# Variants of a minibinder against L-carnitine dehydrogenase

The target is L-carnitine dehydrogenase from Rhodobacterales.

Target sequence: MPYLSDLMTIKPEWIDYNGHLNMAYYGVFFDVGGDPFTEEMGMGQSYLAETGCTTYAAEFKTRYLQEVHADAKLRVSLRLVDVGPKSFHYIQELIHEDGWVAATGEGITLHVDQSGPKVAPFPEAVKARLDAALAEHQKEPVPDWVGKPMGLRK

Starting minibinder sequence: GRLYMTEKEILAILRAIAYGFAEFFKDDKDEDNPSPYLVVRSVIELNGYLYTLSVYIDKETGEFSEKYEKEKLPNN

Modelled complex:
Amino acid sequence: MPYLSDLMTIKPEWIDYNGHLNMAYYGVFFDVGGDPFTEEMGMGQSYLAETGCTTYAAEFKTRYLQEVHADAKLRVSLRLVDVGPKSFHYIQELIHEDGWVAATGEGITLHVDQSGPKVAPFPEAVKARLDAALAEHQKEPVPDWVGKPMGLRK
Amino acid sequence: GRLYMTEKEILAILRAIAYGFAEFFKDDKDEDNPSPYLVVRSVIELNGYLYTLSVYIDKETGEFSEKYEKEKLPNN
């Protein structure tokens, strides 16, 4: 089962003059909605202070599918695609409370020792949790839009 | 309705993301990659187009350069 956040509401200041979620703020949901997953992996709010390490996105792709109205509630799914010693590849969906997908996200996240800064291996406990989550998430096939080259096929 | 964002607005979002990440990597040597550059990338797909901003970080100097690409996706 992929990770699934609680429902989140849209702040009034995120709404454009047409009554829709400003597209610049779709990414806020991906970020905020994913925080509990990061915490479950052992990289919660105190992680930087305790270890000097954090996570950074090396790549993030947002695919915008559907406008979202001001009164909507949204949740985020998160699913690992691959885990390495210093990084992971994941996908997200921004899901309207009625079940339809407003946007997808795809990212490469690096583990970084901020004292360098430099890319550094995950601590053993974190890596073990990521590996376990990956094994659970890999029970379903990866969607066909993940990692697919664009504009090179006919 | 169709989603709307101008190309100028798209580029502003791409830059905010990519340069935000690039600043954290400006001194990272990425020992496993022989390239003289570290690359951070932000991507938006909207209305059948793919908008990519790549930010290159010179491993020797820490200086940034960027490449912006717009590509129409196949649609049938």

All structures and binding effects described here are computed predictions, not measurements.

## Phenylalanine 25 to tyrosine

In the phenylalanine 25 to tyrosine variant, the predicted interaction with the target is preserved. Phe25, on the binder's helix, rests against target Tyr56, Leu110 and Val112. Tyrosine keeps the Tyr56 contact and hydrogen-bonds to the backbone of target Ala57, but loses the two aliphatic partners. The polar gain may roughly offset the hydrophobic loss. The starting design remains the parent sequence, on which the next variant is built.

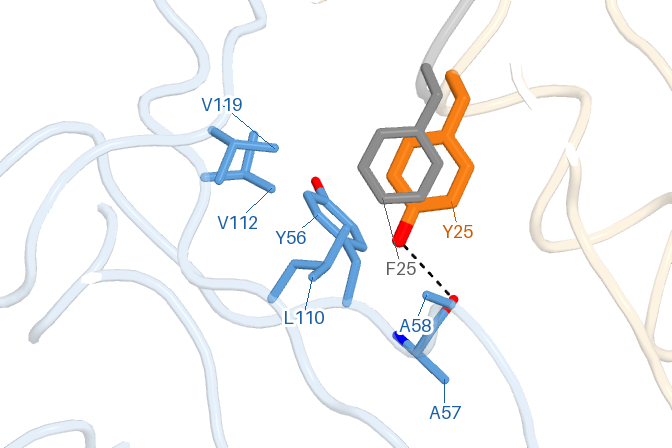
Phenylalanine 25 to tyrosine, with the old side chain in gray, the new one in orange and target residues, including Tyr56, Ala57, Leu110 and Val112, in blue. Only one of the repeated predictions is pictured each time, with dashes for its possible hydrogen bonds; some don't hold up in repeat predictions, and the text doesn't count them.

## Phenylalanine 21 to methionine

Once phenylalanine 21 is changed to methionine, the design is predicted to bind more tightly. From the binder's helix, Phe21 touches only target Ala57, whereas Met21 lies along Ala57, Ala58 and Glu59. A flexible, unbranched side chain may follow this target strand better than a rigid ring does. Binder Val40 also gains a contact with target Ala58, while binder Phe25 and Asp28 lose theirs with target Val112 and Lys118, respectively. The edit is carried forward.

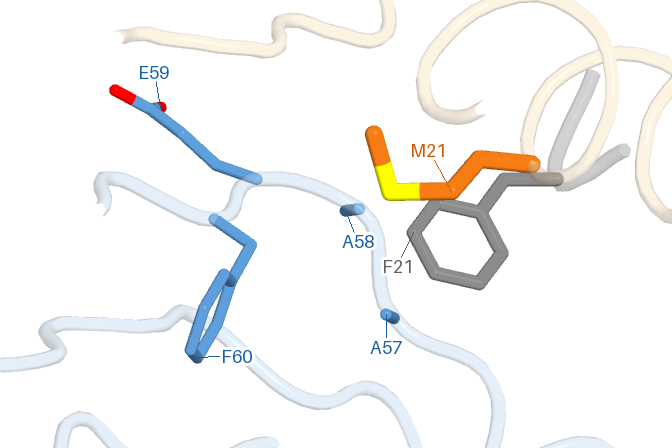
Phenylalanine 21 to methionine, beside target Ala57, Ala58, Glu59 and Phe60.

## Phenylalanine 24 to leucine and valine 43 to tyrosine

For phenylalanine 24 to leucine with valine 43 to tyrosine, the prediction in short is much better binding. On the binder's helix, Leu24 meets target Tyr56 just as phenylalanine does. Position 43 lies in the binder's first strand, whose backbone pairs with that of target Phe60 and Thr62. Valine's side chain reaches only target Lys61. Tyrosine retains these interactions, extends to target Glu59, Pro149 and Met150, and hydrogen-bonds to Glu59.

Elsewhere, binder Leu50 comes against target Lys61, and binder Arg41 loses a salt bridge to target Glu59. The broad ring and polar tip of tyrosine offer a plausible explanation for the gain, but neither edit is tested alone. Both enter the parent sequence.

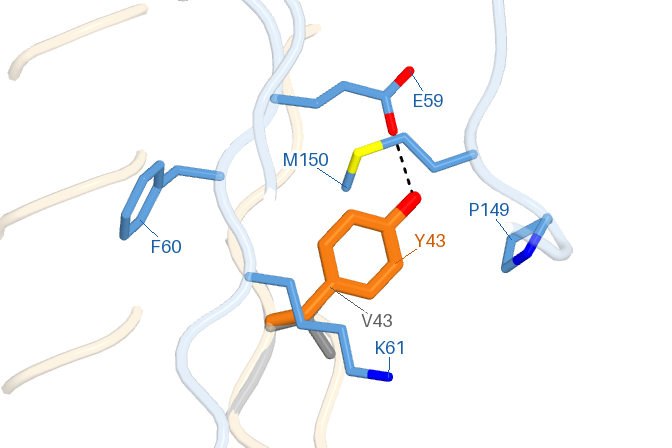
Valine 43 to tyrosine, with target Glu59, Phe60, Lys61, Pro149 and Met150.

## Tyrosine 43 to leucine and glutamate 45 to leucine

The computed effect on binding of tyrosine 43 to leucine with glutamate 45 to leucine is strongly unfavorable. In the parent sequence, Tyr43 hydrogen-bonds to target Glu59, and Glu45, on the same binder strand, forms salt bridges with target Lys61 and Arg63. Leucine side chains can do neither, so they may be a poor match for this charged surface. The variant cannot be placed reliably on the target, leaving its contacts unknown, and the loss cannot be assigned to either edit. Neither is kept.

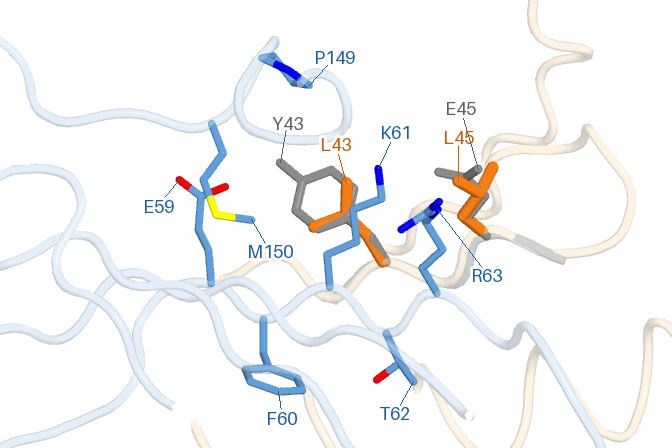
Tyrosine 43 to leucine and glutamate 45 to leucine, overlaid on the parent sequence's pose near target Glu59, Lys61, Arg63, Pro149 and Met150.

## Valine 40 to tyrosine

As for valine 40 to tyrosine, the design ends up with far worse predicted binding. Binder Val40 sits against target Ala58, right beside the backbone pairing of the first strand. No dependable bound arrangement emerges for the variant. One possibility is that the ring is too large for this space and pushes the strands apart. Valine stays.

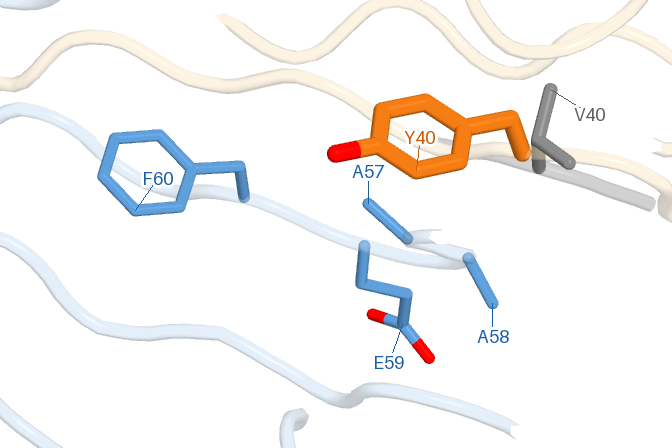
Valine 40 to tyrosine, overlaid on the parent sequence's pose near target Ala57, Ala58, Glu59 and Phe60.

## Glutamate 71 to valine

In the glutamate 71 to valine variant, the modelled interaction with the target is weakened. This position lies in the binder's third strand, and neither side chain touches the target consistently, so the contacts do not explain the result. The edit is dropped.

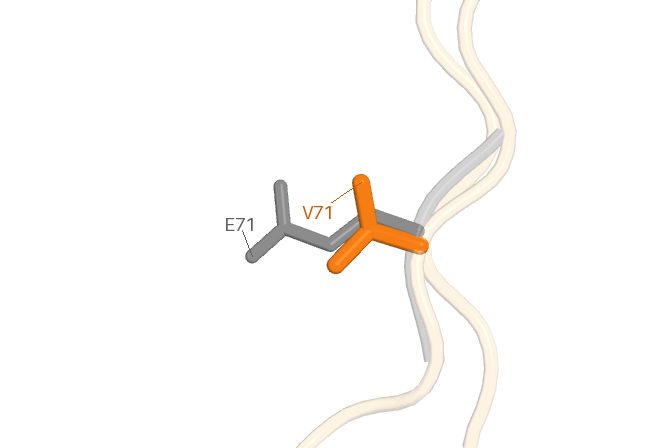
Glutamate 71 to valine, with no target residue near enough to be drawn.

## Isoleucine 13 to methionine

Once isoleucine 13 is changed to methionine, the design is expected to be a weaker binder. Either side chain reaches from the binder's helix to target Ala24. In the variant, however, binder Met5 loses contact with target Tyr64, and binder Met21 with target Glu59. The longer side chain may disturb the seating of other interface residues. The parent sequence keeps isoleucine.

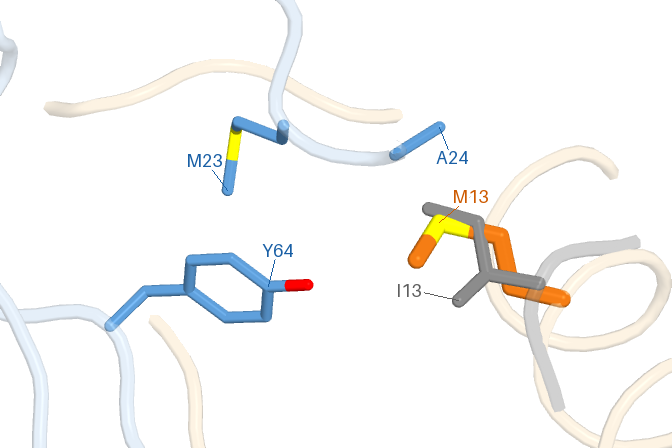
Isoleucine 13 to methionine, near target Met23, Ala24 and Tyr64.

## Leucine 24 to lysine

For leucine 24 to lysine, the prediction in brief is better binding. This helical position of the binder contacts target Tyr56 whether it holds phenylalanine, leucine or lysine, so no new partner accounts for the gain. Lysine may lay its methylene groups against the ring while its charged end stays in water, which would suit a partly exposed site. Lys24 joins the parent sequence.

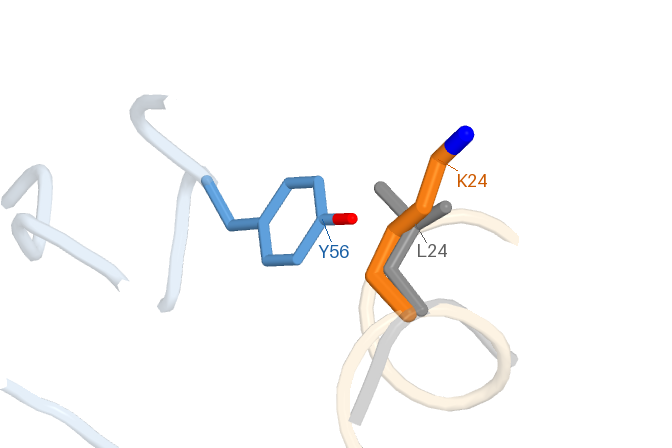
Leucine 24 to lysine, beside target Tyr56.

## Leucine 50 to alanine

The predicted effect of leucine 50 to alanine on binding is unfavorable. Leu50 projects from the binder's second strand onto target Lys61, whereas alanine makes no lasting contact with the target. Leucine probably covers the nonpolar stem of that lysine, which a lone methyl group cannot reach. Leucine is retained.

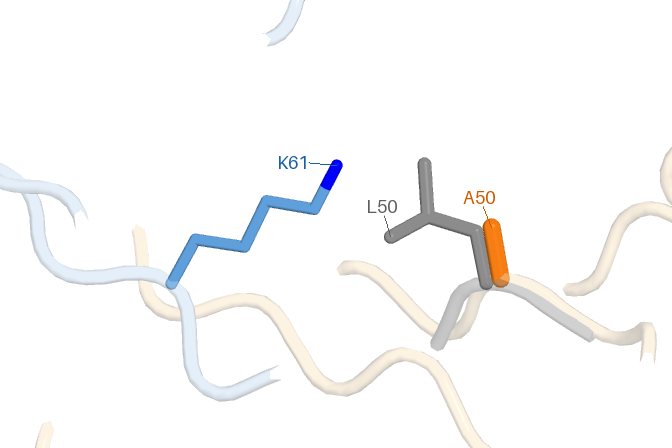
Leucine 50 to alanine, near target Lys61.

## Aspartate 28 to leucine

As for aspartate 28 to leucine, the design ends up with better computed binding. In the parent sequence, this loop residue touches target Lys118 and hydrogen-bonds to the backbone of target Val119. Leucine gives up that bond but settles among target Tyr56, Val112, Pro117, Lys118 and Val119, a largely nonpolar patch that presumably suits it better than a carboxylate.

Neighboring binder Lys29 now contacts target Lys118 and pairs its backbone with that of Val119, which therefore still has a hydrogen-bond partner. Binder Phe25 also gains a contact with target Ala57. The edit is carried forward.

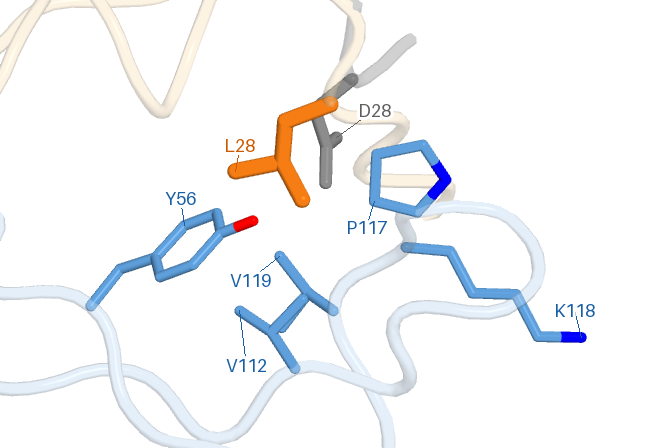
Aspartate 28 to leucine, among target Tyr56, Val112, Pro117, Lys118 and Val119.

## Isoleucine 44 to leucine

In the isoleucine 44 to leucine variant, the predicted interaction is preserved. Both isomers lean from the binder's first strand onto target Tyr64, suggesting that the position of the branch matters little. The parent sequence is unchanged.

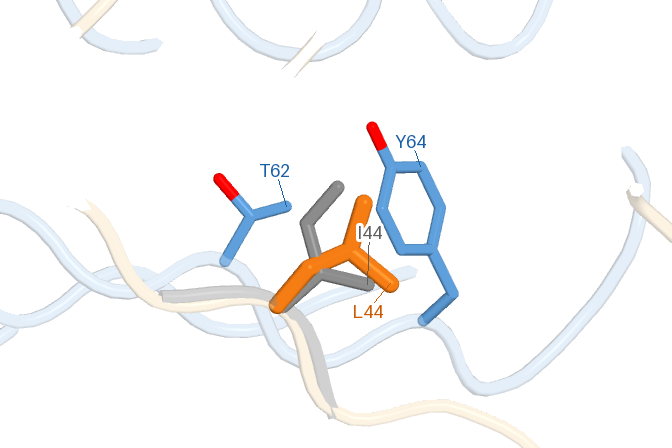
Isoleucine 44 to leucine, beside target Thr62 and Tyr64.

## Isoleucine 13 to valine and arginine 41 to glutamine

Once isoleucine 13 to valine and arginine 41 to glutamine are introduced, modelled binding is neither tighter nor weaker. On the binder's helix, the smaller Val13 still reaches target Ala24. On its first strand, Gln41 keeps arginine's contact with target Glu59 and its backbone hydrogen bonds to target Ala58 and Phe60. The unchanged partners fit the neutral result, and neither edit is adopted.

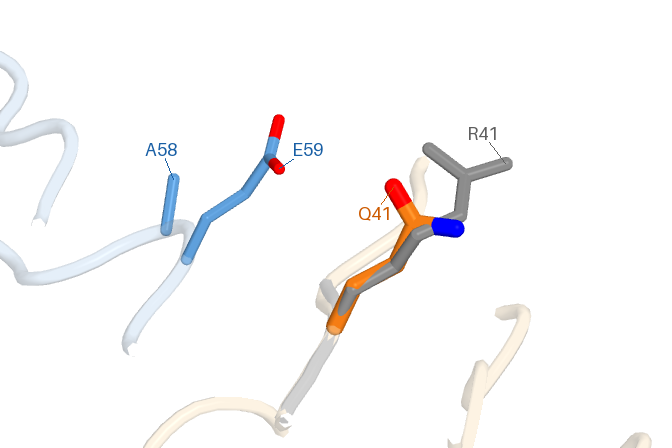
Arginine 41 to glutamine, near target Ala58 and Glu59.

## Phenylalanine 25 to isoleucine

For phenylalanine 25 to isoleucine, the expectation in short is little change in binding. In the parent sequence, Phe25 on the helix spans target Tyr56, Ala57, Ala58 and Leu110. Isoleucine keeps only Tyr56, and binder Leu28 loses its own contact with that residue. The contacts do not explain why these losses cost so little, although all three side chains tried here touch target Tyr56. Phenylalanine stays.

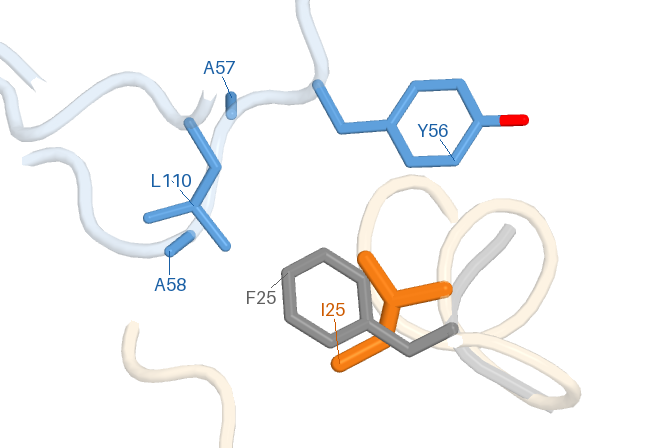
Phenylalanine 25 to isoleucine, with target Tyr56, Ala57, Ala58 and Leu110.

## Aspartate 32 to glutamate and arginine 41 to leucine

The computed effect on binding of aspartate 32 to glutamate with arginine 41 to leucine is essentially null. In a binder loop, Glu32 conserves aspartate's charge and its salt bridge to target Lys86. Binder Leu41, like arginine, touches target Glu59 and pairs with the backbone of target Ala58 and Phe60. Position 41 thus seems to depend more on its main chain than on its charge. Neither edit is kept.

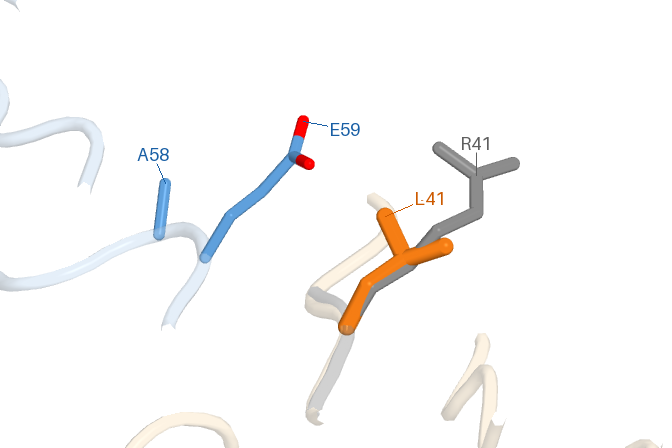
Arginine 41 to leucine, near target Ala58 and Glu59.

## Isoleucine 44 to valine

As for isoleucine 44 to valine, the design is predicted to bind about as well as before. Though one carbon smaller, valine still reaches target Tyr64 from the binder's first strand, so a modest aliphatic group appears sufficient. The parent sequence retains isoleucine.

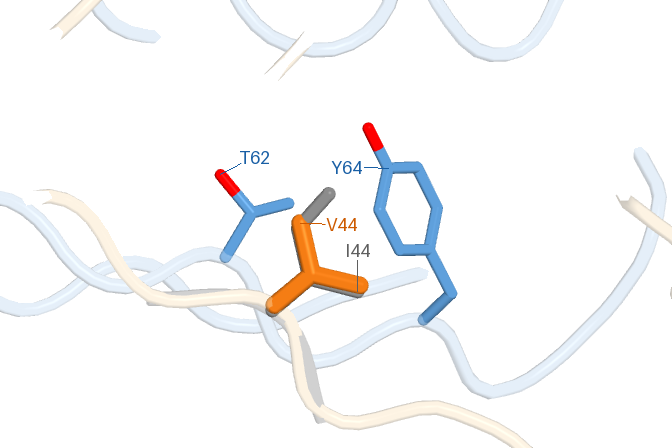
Isoleucine 44 to valine, beside target Thr62 and Tyr64.

## Leucine 46 to methionine

In the leucine 46 to methionine variant, the modelled interaction is maintained. Leu46, in the binder's first strand, rests on target Met23, whereas methionine meets target Tyr64 instead. One hydrophobic contact seems to substitute for the other. The edit is not carried forward.

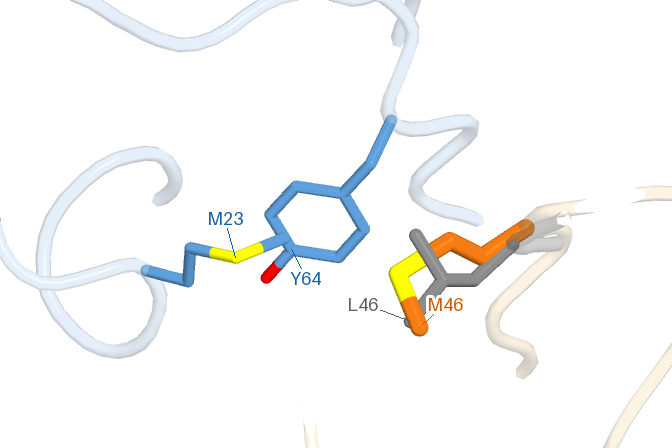
Leucine 46 to methionine, near target Met23 and Tyr64.

## Asparagine 33 to glutamine

Once asparagine 33 is changed to glutamine, predicted binding neither tightens nor weakens. Asn33, in a binder loop, only grazes target Arg153, and glutamine has no persistent target partner. So marginal a contact probably contributes little. Asparagine stays.

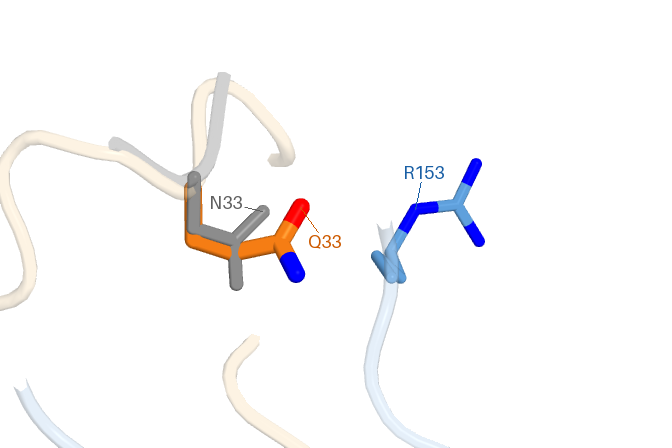
Asparagine 33 to glutamine, near target Arg153.

## The combined edits and what the predictions favor

The highest-ranked design differs from the start by phenylalanine 21 to methionine, phenylalanine 24 to lysine, aspartate 28 to leucine and valine 43 to tyrosine. It is predicted to bind far better than the starting design, and its interface is modelled with confidence.

Final sequence: GRLYMTEKEILAILRAIAYGMAEKFKDLKDEDNPSPYLVVRSYIELNGYLYTLSVYIDKETGEFSEKYEKEKLPNN

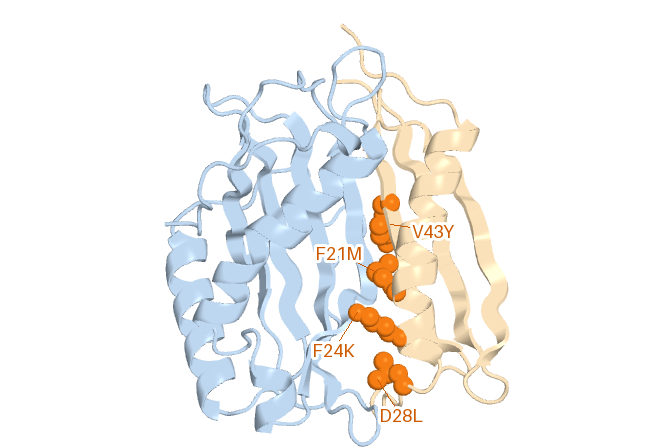
The whole final complex, with the target in pale blue, the binder in pale orange and the side chains that differ from the start as orange spheres.

The predictions favor a binder strand whose positions 41, 43 and 45 pair with the target backbone from Ala58 to Tyr64. Its preferred side chains complement the target's charged surface, with binder Tyr43 hydrogen-bonding to Glu59 and binder Glu45 bridging Lys61 and Arg63, although neither position is tested alone. They also favor the binder's compact Val40 against target Ala58, and Leu50, which is long enough to reach target Lys61.

On the binder's helix, the preferences are isoleucine or valine at 13 against target Ala24, flexible methionine at 21 along target Ala57 to Glu59, and lysine at 24 beside target Tyr56. In the following loop, leucine at 28 suits the nonpolar patch around target Val112 and Val119. Binder Leu3 and Met5 cover target Met23 and Tyr64 but are never varied. Binder positions 25, 32, 33, 41, 44 and 46 tolerate the replacements tried.

Predicted binding suffers most with a bulky ring at binder position 40 or with leucines at both 43 and 45. Methionine at 13, alanine at 50 and valine at 71 are also disfavored, the last despite having no steady contact with the target.